Engineer: What surface of the target does the binder cover?

Analyst: The target is a DUF2513 domain-containing protein from Limnobaculum. The binder, a nanobody, covers a mostly helical face with leucines and tyrosines in the middle and charged residues around them. All structures here are computed, and every effect comes from comparing predicted interfaces, not from measurement.

Engineer: Here are the sequences, each numbered sequentially rather than by an antibody scheme.

Target: MRRAMKRDLELLEVILSKVEQQPQGAPFITNKDFPNRDPALVAAHIQLLCDKHYIMAAQNGDDKWSISRITFDGYDYLELLRESTLT

Starting nanobody: QVQLQESGGGLVQPGGSLRLSCAASGDIPDSAIMGWYRQAPGHQRELVAVKMGSLRINYTESVKGRFTISRDNARKMVYLQMNSLKPEDTAVYYCNAIDLERGEGPREKIEYWGQGTQVTVSS

Backbone model:
Amino acid sequence: MRRAMKRDLELLEVILSKVEQQPQGAPFITNKDFPNRDPALVAAHIQLLCDKHYIMAAQNGDDKWSISRITFDGYDYLELLRESTLT
Amino acid sequence: QVQLQESGGGLVQPGGSLRLSCAASGDIPDSAIMGWYRQAPGHQRELVAVKMGSLRINYTESVKGRFTISRDNARKMVYLQMNSLKPEDTAVYYCNAIDLERGEGPREKIEYWGQGTQVTVSS
Repeated sequence: MRRAMKRDLELLEVILSKVEQQPQGAPFITNKDFPNRDPALVAAHIQLLCDKHYIMAAQNGDDKWSISRITFDGYDYLELLRESTLT
Repeated sequence: QVQLQESGGGLVQPGGSLRLSCAASGDIPDSAIMGWYRQAPGHQRELVAVKMGSLRINYTESVKGRFTISRDNARKMVYLQMNSLKPEDTAVYYCNAIDLERGEGPREKIEYWGQGTQVTVSS
């Protein structure tokens, strides 16, 4: 039985920001690389970003998702998220 | 169609408190970014408080520690608790909602504004 999952725009921004900051050649970010966040919830949000074609990611075994890059549209969406909170 | 209606404004003495409410009608997503803005006569509209998700809350510096934004998704309500009010807080306060889910692309936001509620802080 699957629980209803509420989309969390803050978590989308956090995921995109972490991938954006990844140094060239570093290992891919996974859903398990977010301290203080439920890895299952992060995996669900990675899948949402994939569904929208904002990131490229692949499932690696049980409930592990690795993100290879942000797409052009993903960068635009990240910018919109940041602008909408006026930080 | 989403509509926002503010209430709770009024006249209050310096040091007093008010709680503004914003009732959302229509189909506003739980993910919407909710905010309060204010505009005093002769000034541009400015951000007061904005809430994105459960944890991301920003306040303009002049209201930090005095104002608190909160949201009740079940009742489709957003609140602004205003404590320790000062004459400088006198303005029309506007509720705002930004939907980043239902746009047709990564650059589209759908933005809603209320009509505003007057807050006057005067001795």

The starting design is the current lead. What does K109R in its CDR3 do?

Analyst: The ranking is essentially unchanged, so K109 stays. The lysine only grazes the target's L80 and S84. Arginine keeps the charge, but the model cannot place this design reliably, so its contacts are uncertain.

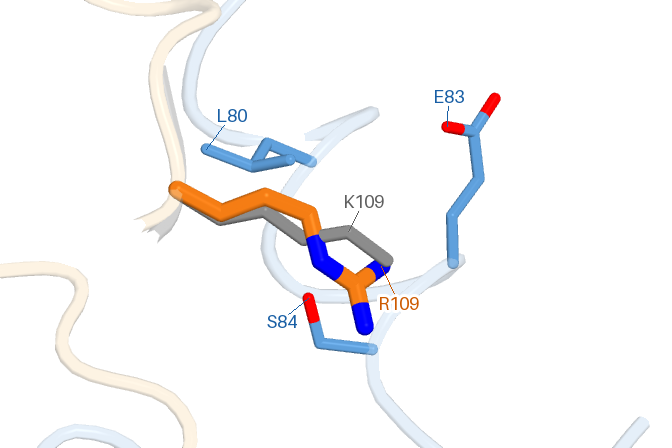
K109R near target L80, E83 and S84, with the old side chain gray, the new one orange and target residues blue. Dashes in these pictures mark polar contacts in a single prediction; some don't hold up in repeat predictions, and the text doesn't count them.

Engineer: And E101I, also in CDR3?

Analyst: Predicted binding is much stronger, and this becomes the current lead. The glutamate lies against the target's R7 and forms a salt bridge with it. Isoleucine gives up the bridge but keeps the packing and reaches L9, while the binder's R56 gains contact with target T85. A nonpolar side chain apparently suits this spot better than a charge pair.

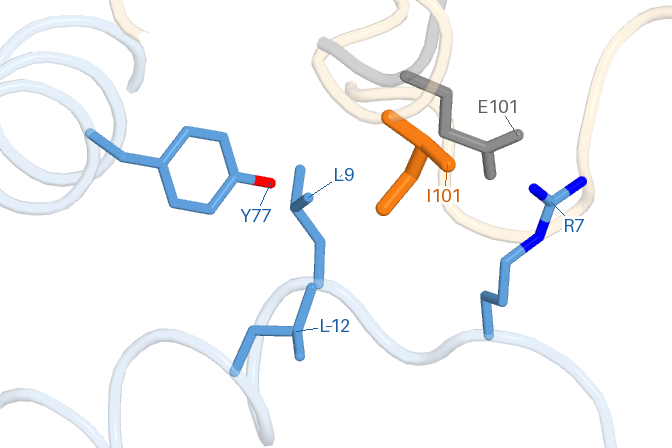
E101I with target R7, L9, L12 and Y77.

Engineer: What about G105S, further along that loop?

Analyst: It ranks lower, so glycine stays. Both residues just brush the target's Y54, and the contacts don't explain the loss. The loop may need a backbone shape that glycine adopts more easily.

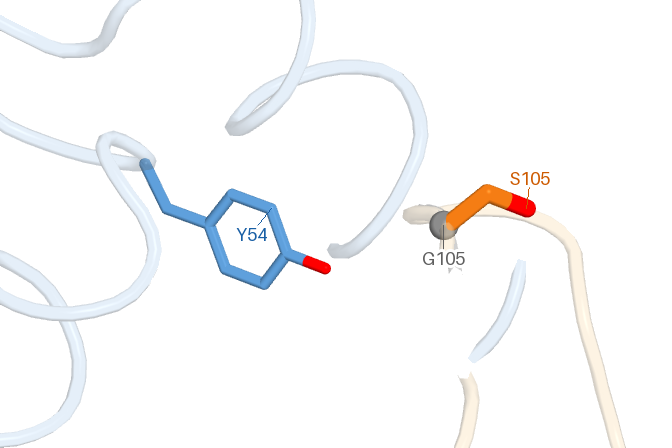
G105S beside target Y54.

Engineer: How does I101L compare?

Analyst: The predicted effect is neutral, and I101 is kept. Leucine rests against the target's R7 and L9 just as isoleucine does, suggesting that nonpolar bulk matters more here than where the side chain branches.

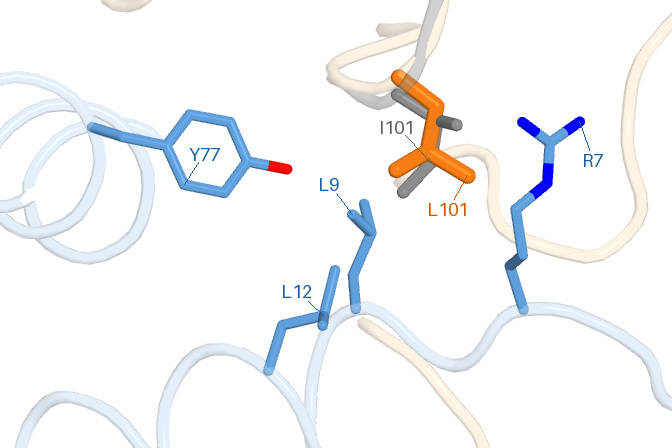
I101L with target R7, L9, L12 and Y77.

Engineer: What happens with R107G in CDR3?

Analyst: The modelled interface deteriorates sharply, so the edit is dropped. The arginine lies against the target's D76, and with glycine the binder has no dependable placement. Removing a long, positive side chain from an acidic patch probably costs both packing and attraction, and may loosen the loop.

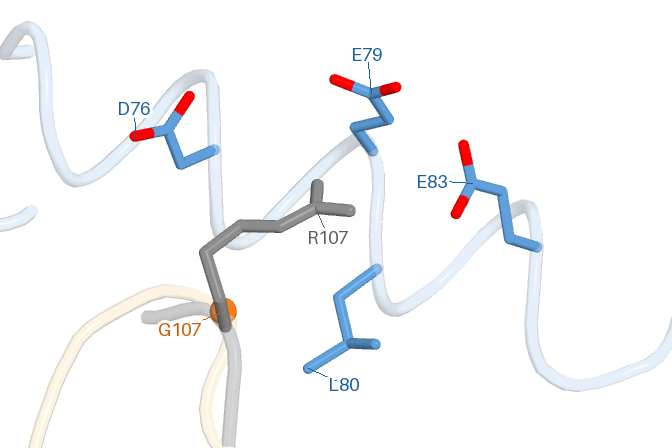
R107G with target D76, E79, L80 and E83.

Engineer: Suppose S31T in CDR1, N58T in CDR2 and L100F in CDR3 go in together.

Analyst: That design ranks far lower, and none is kept. In the current lead, S31 skims the target's R7, D8 and L9, and N58 hydrogen-bonds to the backbone of T85. The binder's L100 nestles among L9, L80 and L81, with a backbone hydrogen bond to Y77. The edited binder's position is uncertain. Phenylalanine might crowd those leucines, but no single edit can be blamed.

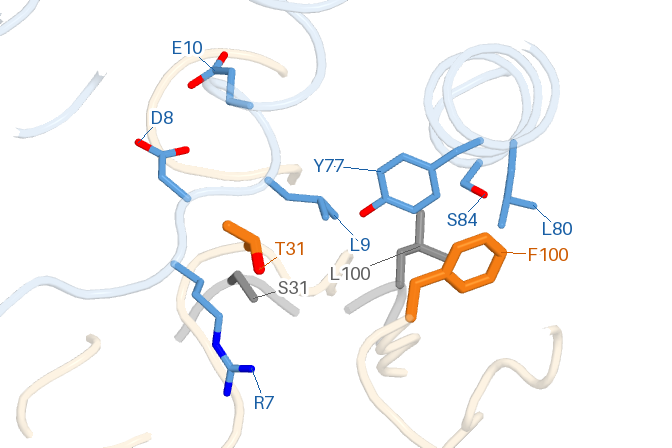
L100F and S31T overlaid on the earlier design's pose, with target R7, L9, Y77 and L80.

Engineer: And R102L with P106F, both in CDR3?

Analyst: The pair is computed to be highly unfavorable and is discarded. R102 has only slight contact with the target's R7, whereas P106 sits against Y54, D73, D76 and Y77. No reliable complex emerges. Replacing a compact, rigid proline could disturb that fit, though either edit could be responsible.

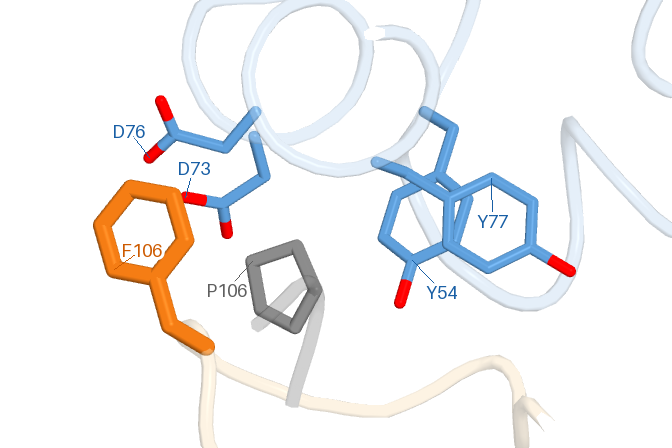
P106F overlaid on the earlier design's pose, with target Y54, D73, D76 and Y77.

Engineer: What does D30E do in CDR1?

Analyst: Predicted binding is about the same, so D30 remains. Aspartate forms a salt bridge with the target's K6, which the longer glutamate merely grazes. That bridge seems to contribute little, as is common for exposed charge pairs.

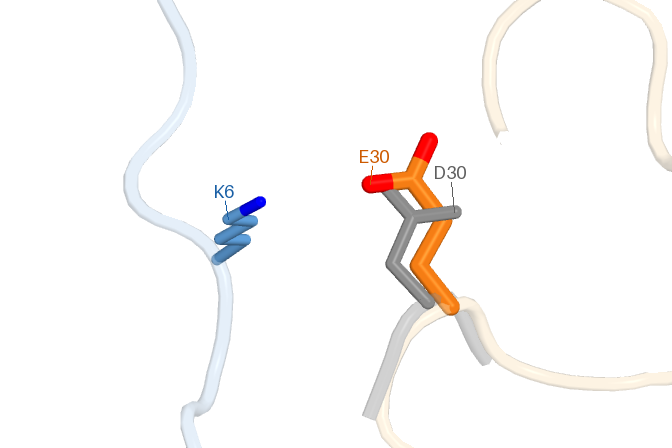
D30E beside target K6.

Engineer: And S31F next door?

Analyst: The predicted effect is positive, making this the current lead. Serine's light contacts with the target's R7, D8 and L9 give way to a ring pressed against R7, and aromatic rings generally pair well with arginine. The binder's I101 also gains packing with L12 and a backbone hydrogen bond to K52, while its I33 loses contact with S84. Some benefit may come from that resettling.

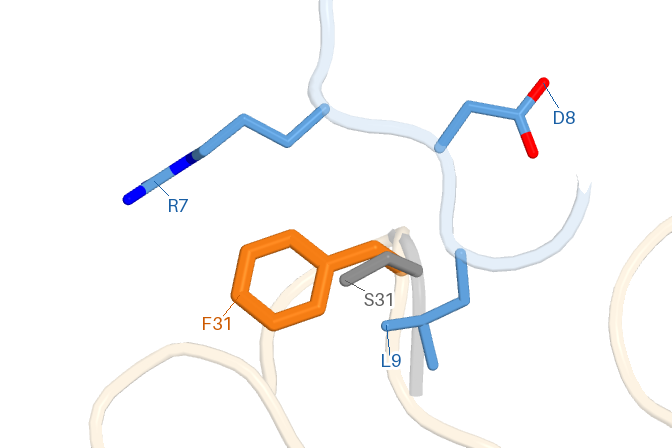
S31F with target R7, D8 and L9.

Engineer: How about R56T in CDR2 with G103R in CDR3?

Analyst: Predicted binding is much weaker, and the current lead stands. R56 lies along the target's E10 and T85 and forms a salt bridge with E13, while G103 makes a backbone hydrogen bond to K52. The model finds no trustworthy arrangement afterward. Threonine cannot supply the bridge, and a new arginine could be repelled by K52, but the effects can't be separated.

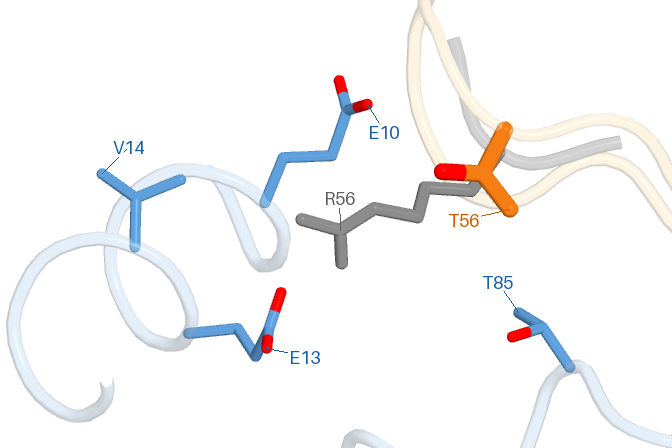
R56T overlaid on the earlier design's pose, with target E10, E13, V14 and T85.

Engineer: What is the effect of P106E?

Analyst: It is strongly negative in the prediction, so proline stays. Its ring fits against the target's Y54, D73, D76 and Y77, whereas the glutamate design has no well-defined position. The edit probably hurts by putting negative charge beside aspartates and by freeing a backbone that proline restrains.

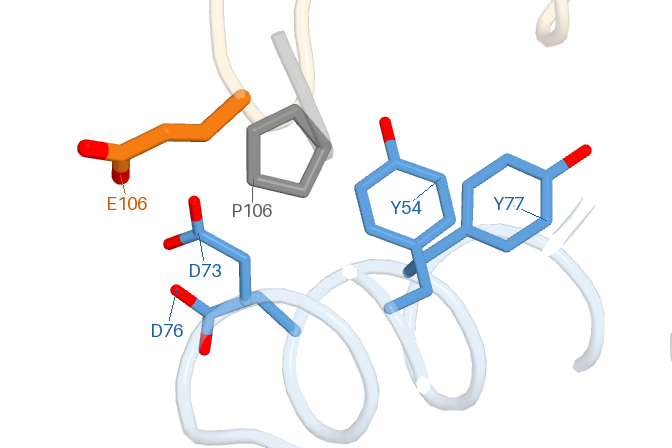
P106E overlaid on the earlier design's pose, with target Y54, D73, D76 and Y77.

Engineer: And R102L by itself?

Analyst: It ranks far lower and is set aside. The arginine's faint contact with the target's R7 doesn't explain why the leucine design cannot be placed reliably; perhaps R102 supports the loop's shape. This edit could account for the earlier paired loss, leaving the effect of P106F unknown.

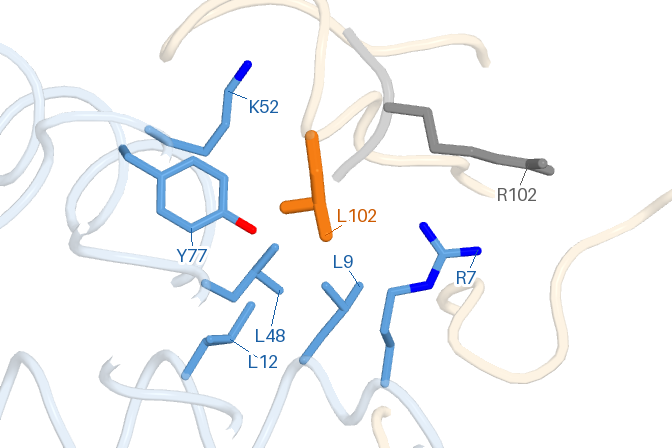
R102L with target R7, L9, L12, L48, K52 and Y77.

Engineer: What about L100I with E108L in CDR3?

Analyst: The modelled interface deteriorates, and neither carries forward. Isoleucine preserves leucine's contacts with the target's L9, L80, L81 and Y77. Binder position 108 shifts from brushing L80 to brushing Y54. Meanwhile the binder's P106 loses Y54 and D73, and its M52 loses T85. Those indirect losses may explain the drop, whichever edit causes them.

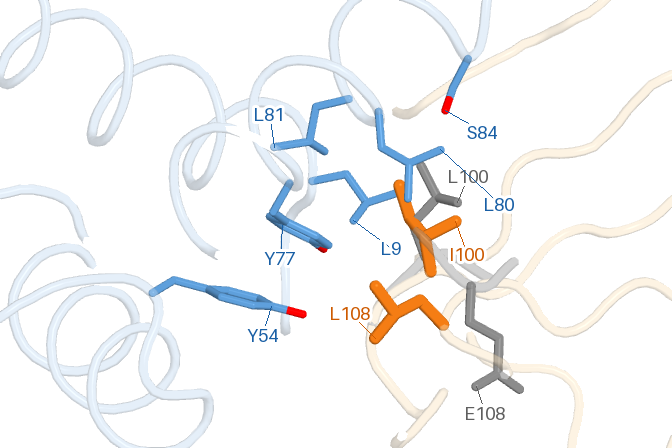
L100I and E108L with target L9, Y54, Y77, L80 and L81.

Engineer: How does D30Y in CDR1 fare with G53N and L55S in CDR2?

Analyst: The combination is computed to be favorable and becomes the current lead. Y30 trades the salt bridge with the target's K6 for packing against K6 and R7, plus a hydrogen bond to R7's backbone. G53's light touch on target E10 and L55's backbone hydrogen bond to it disappear, and neither replacement makes a lasting contact. Instead, the binder's S54 meets and hydrogen-bonds to E10, and its R56 adds a salt bridge there. Either loop could supply the gain.

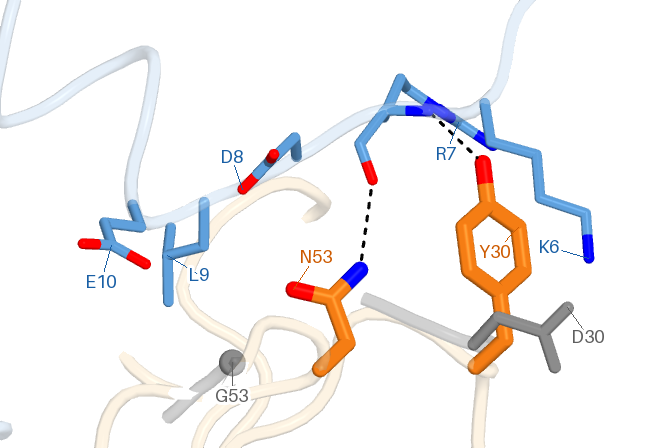
D30Y and G53N with target K6, R7, D8, L9 and E10.

Engineer: And Y30F, N53F and R107K together, one in each CDR?

Analyst: Predicted binding is far weaker, so all are dropped. Y30F removes the hydroxyl that presumably bonds to the target's R7 backbone. N53F adds bulk where there is no stable contact, and R107K shortens a side chain that here lies against D76 and forms a salt bridge with it. The resulting placement is unreliable, and the cause remains unresolved.

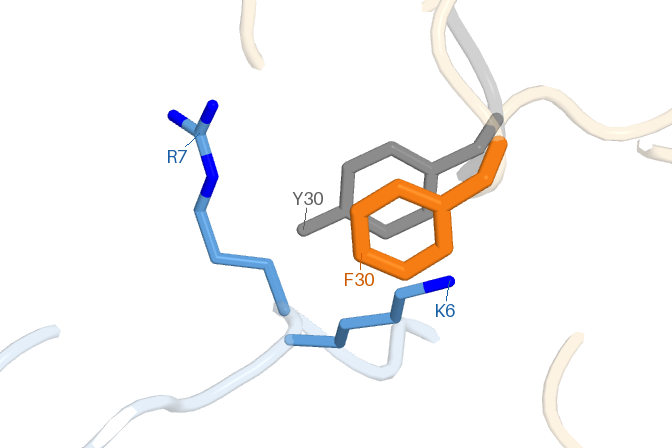
Y30F overlaid on the earlier design's pose, with target K6 and R7.

Engineer: What about I33L in CDR1 with V50T in CDR2?

Analyst: The modelled interface improves, and this is now the current lead. I33 contacts the target's L9 and S84, whereas L33 lies against S84 and T85. V50 skims T85, and T50 skims both S84 and T85. The binder's N53 also gains a hydrogen bond to L9's backbone. A small shift in fit may be the reason, with neither edit individually credited.

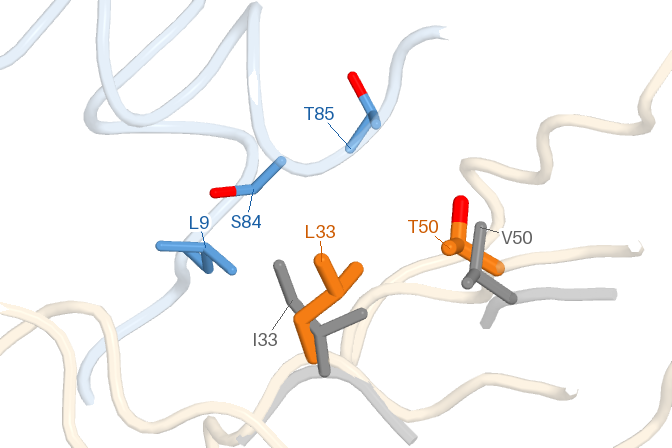
I33L and V50T with target L9, S84 and T85.

Engineer: What does E108I do in CDR3?

Analyst: It ranks much lower, so glutamate is retained. E108 only grazes the target's L80, while isoleucine sits firmly against Y77 and L80. However, the binder's L100 loses S84, and its P106 loses Y54 and D73, as in the design containing E108L. A hydrophobic residue here seems to win local contact by pulling the loop out of place.

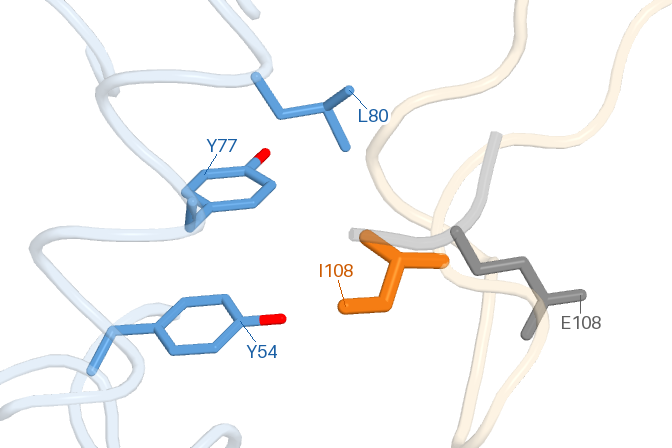
E108I with target Y54, Y77 and L80.

Engineer: And I101E, restoring the starting residue?

Analyst: The predicted effect is strongly negative, and isoleucine stays. I101 lies against the target's R7, L9 and L12, while glutamate leaves the binder's position uncertain. This agrees with the earlier comparisons: a charge appears poorly suited to these leucines, even with R7 nearby.

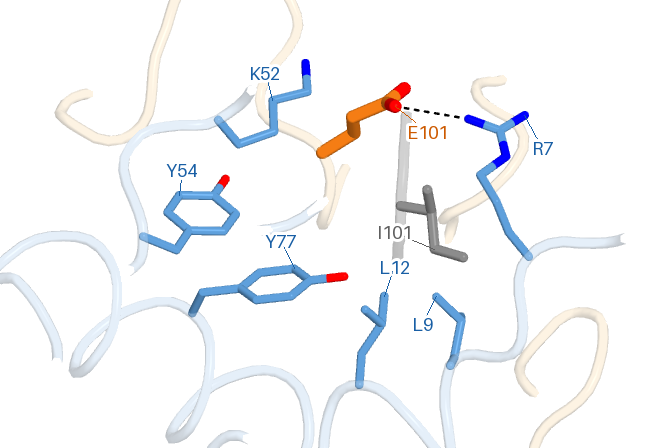
I101E with target R7, L9, L12, K52, Y54 and Y77.

Engineer: How does S55G in CDR2 fare?

Analyst: It is computed to be very unfavorable and is not adopted. Serine's marginal contact with the target's E10 doesn't explain why the glycine design lacks a reliable placement. Since leucine and serine are both accommodated here, glycine may make the loop too flexible.

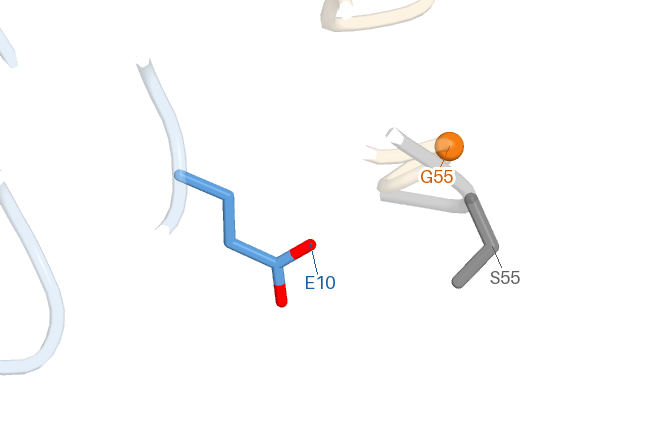
S55G overlaid on the earlier design's pose, with target E10.

Engineer: Which design is best overall?

Analyst: The one carrying D30Y, S31F, I33L, V50T, G53N, L55S and E101I. It ranks far higher than the start and its interface is confidently predicted, though whether it really binds is unknown.

Final nanobody: QVQLQESGGGLVQPGGSLRLSCAASGDIPYFALMGWYRQAPGHQRELVATKMNSSRINYTESVKGRFTISRDNARKMVYLQMNSLKPEDTAVYYCNAIDLIRGEGPREKIEYWGQGTQVTVSS

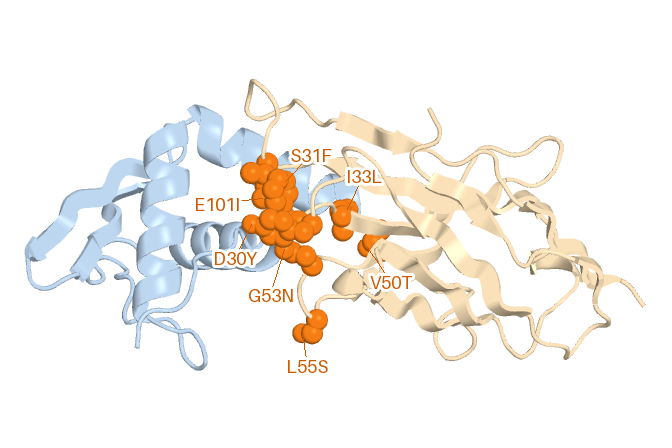
The whole final complex, with the target pale blue, the binder pale orange and side chains that differ from the start as orange spheres.

Engineer: So what does this target want from a binder?

Analyst: The predictions favor an aliphatic core in CDR3. The binder's L100 meets the target's L9, L80, L81 and S84, and I101 meets R7, L9 and L12, with leucine an equal alternative at 101. Beside them, the binder's P106 fits the patch around target Y54 and Y77, R107 lies against D76, and the backbone of G103 bonds to K52.

In CDR1, the predictions favor an aromatic ring at 31 against the target's R7. The best design also has Y30 against K6 and R7, and L33 against S84 and T85. In CDR2, the binder's M52 covers L9 and E10, N53 bonds to the target backbone, and S54 and R56 offer a hydroxyl to E10 and a positive charge to E10 and E13. Support for these residues other than F31 comes from combined edits or contacts alone.

The predictions disfavor glutamate at binder positions 101 and 106, glycine at 55 and 107, serine at 105, leucine at 102 and isoleucine at 108. Several of those positions hardly meet the target, so the predictions seem to favor preserving loop shape as well as adding contact.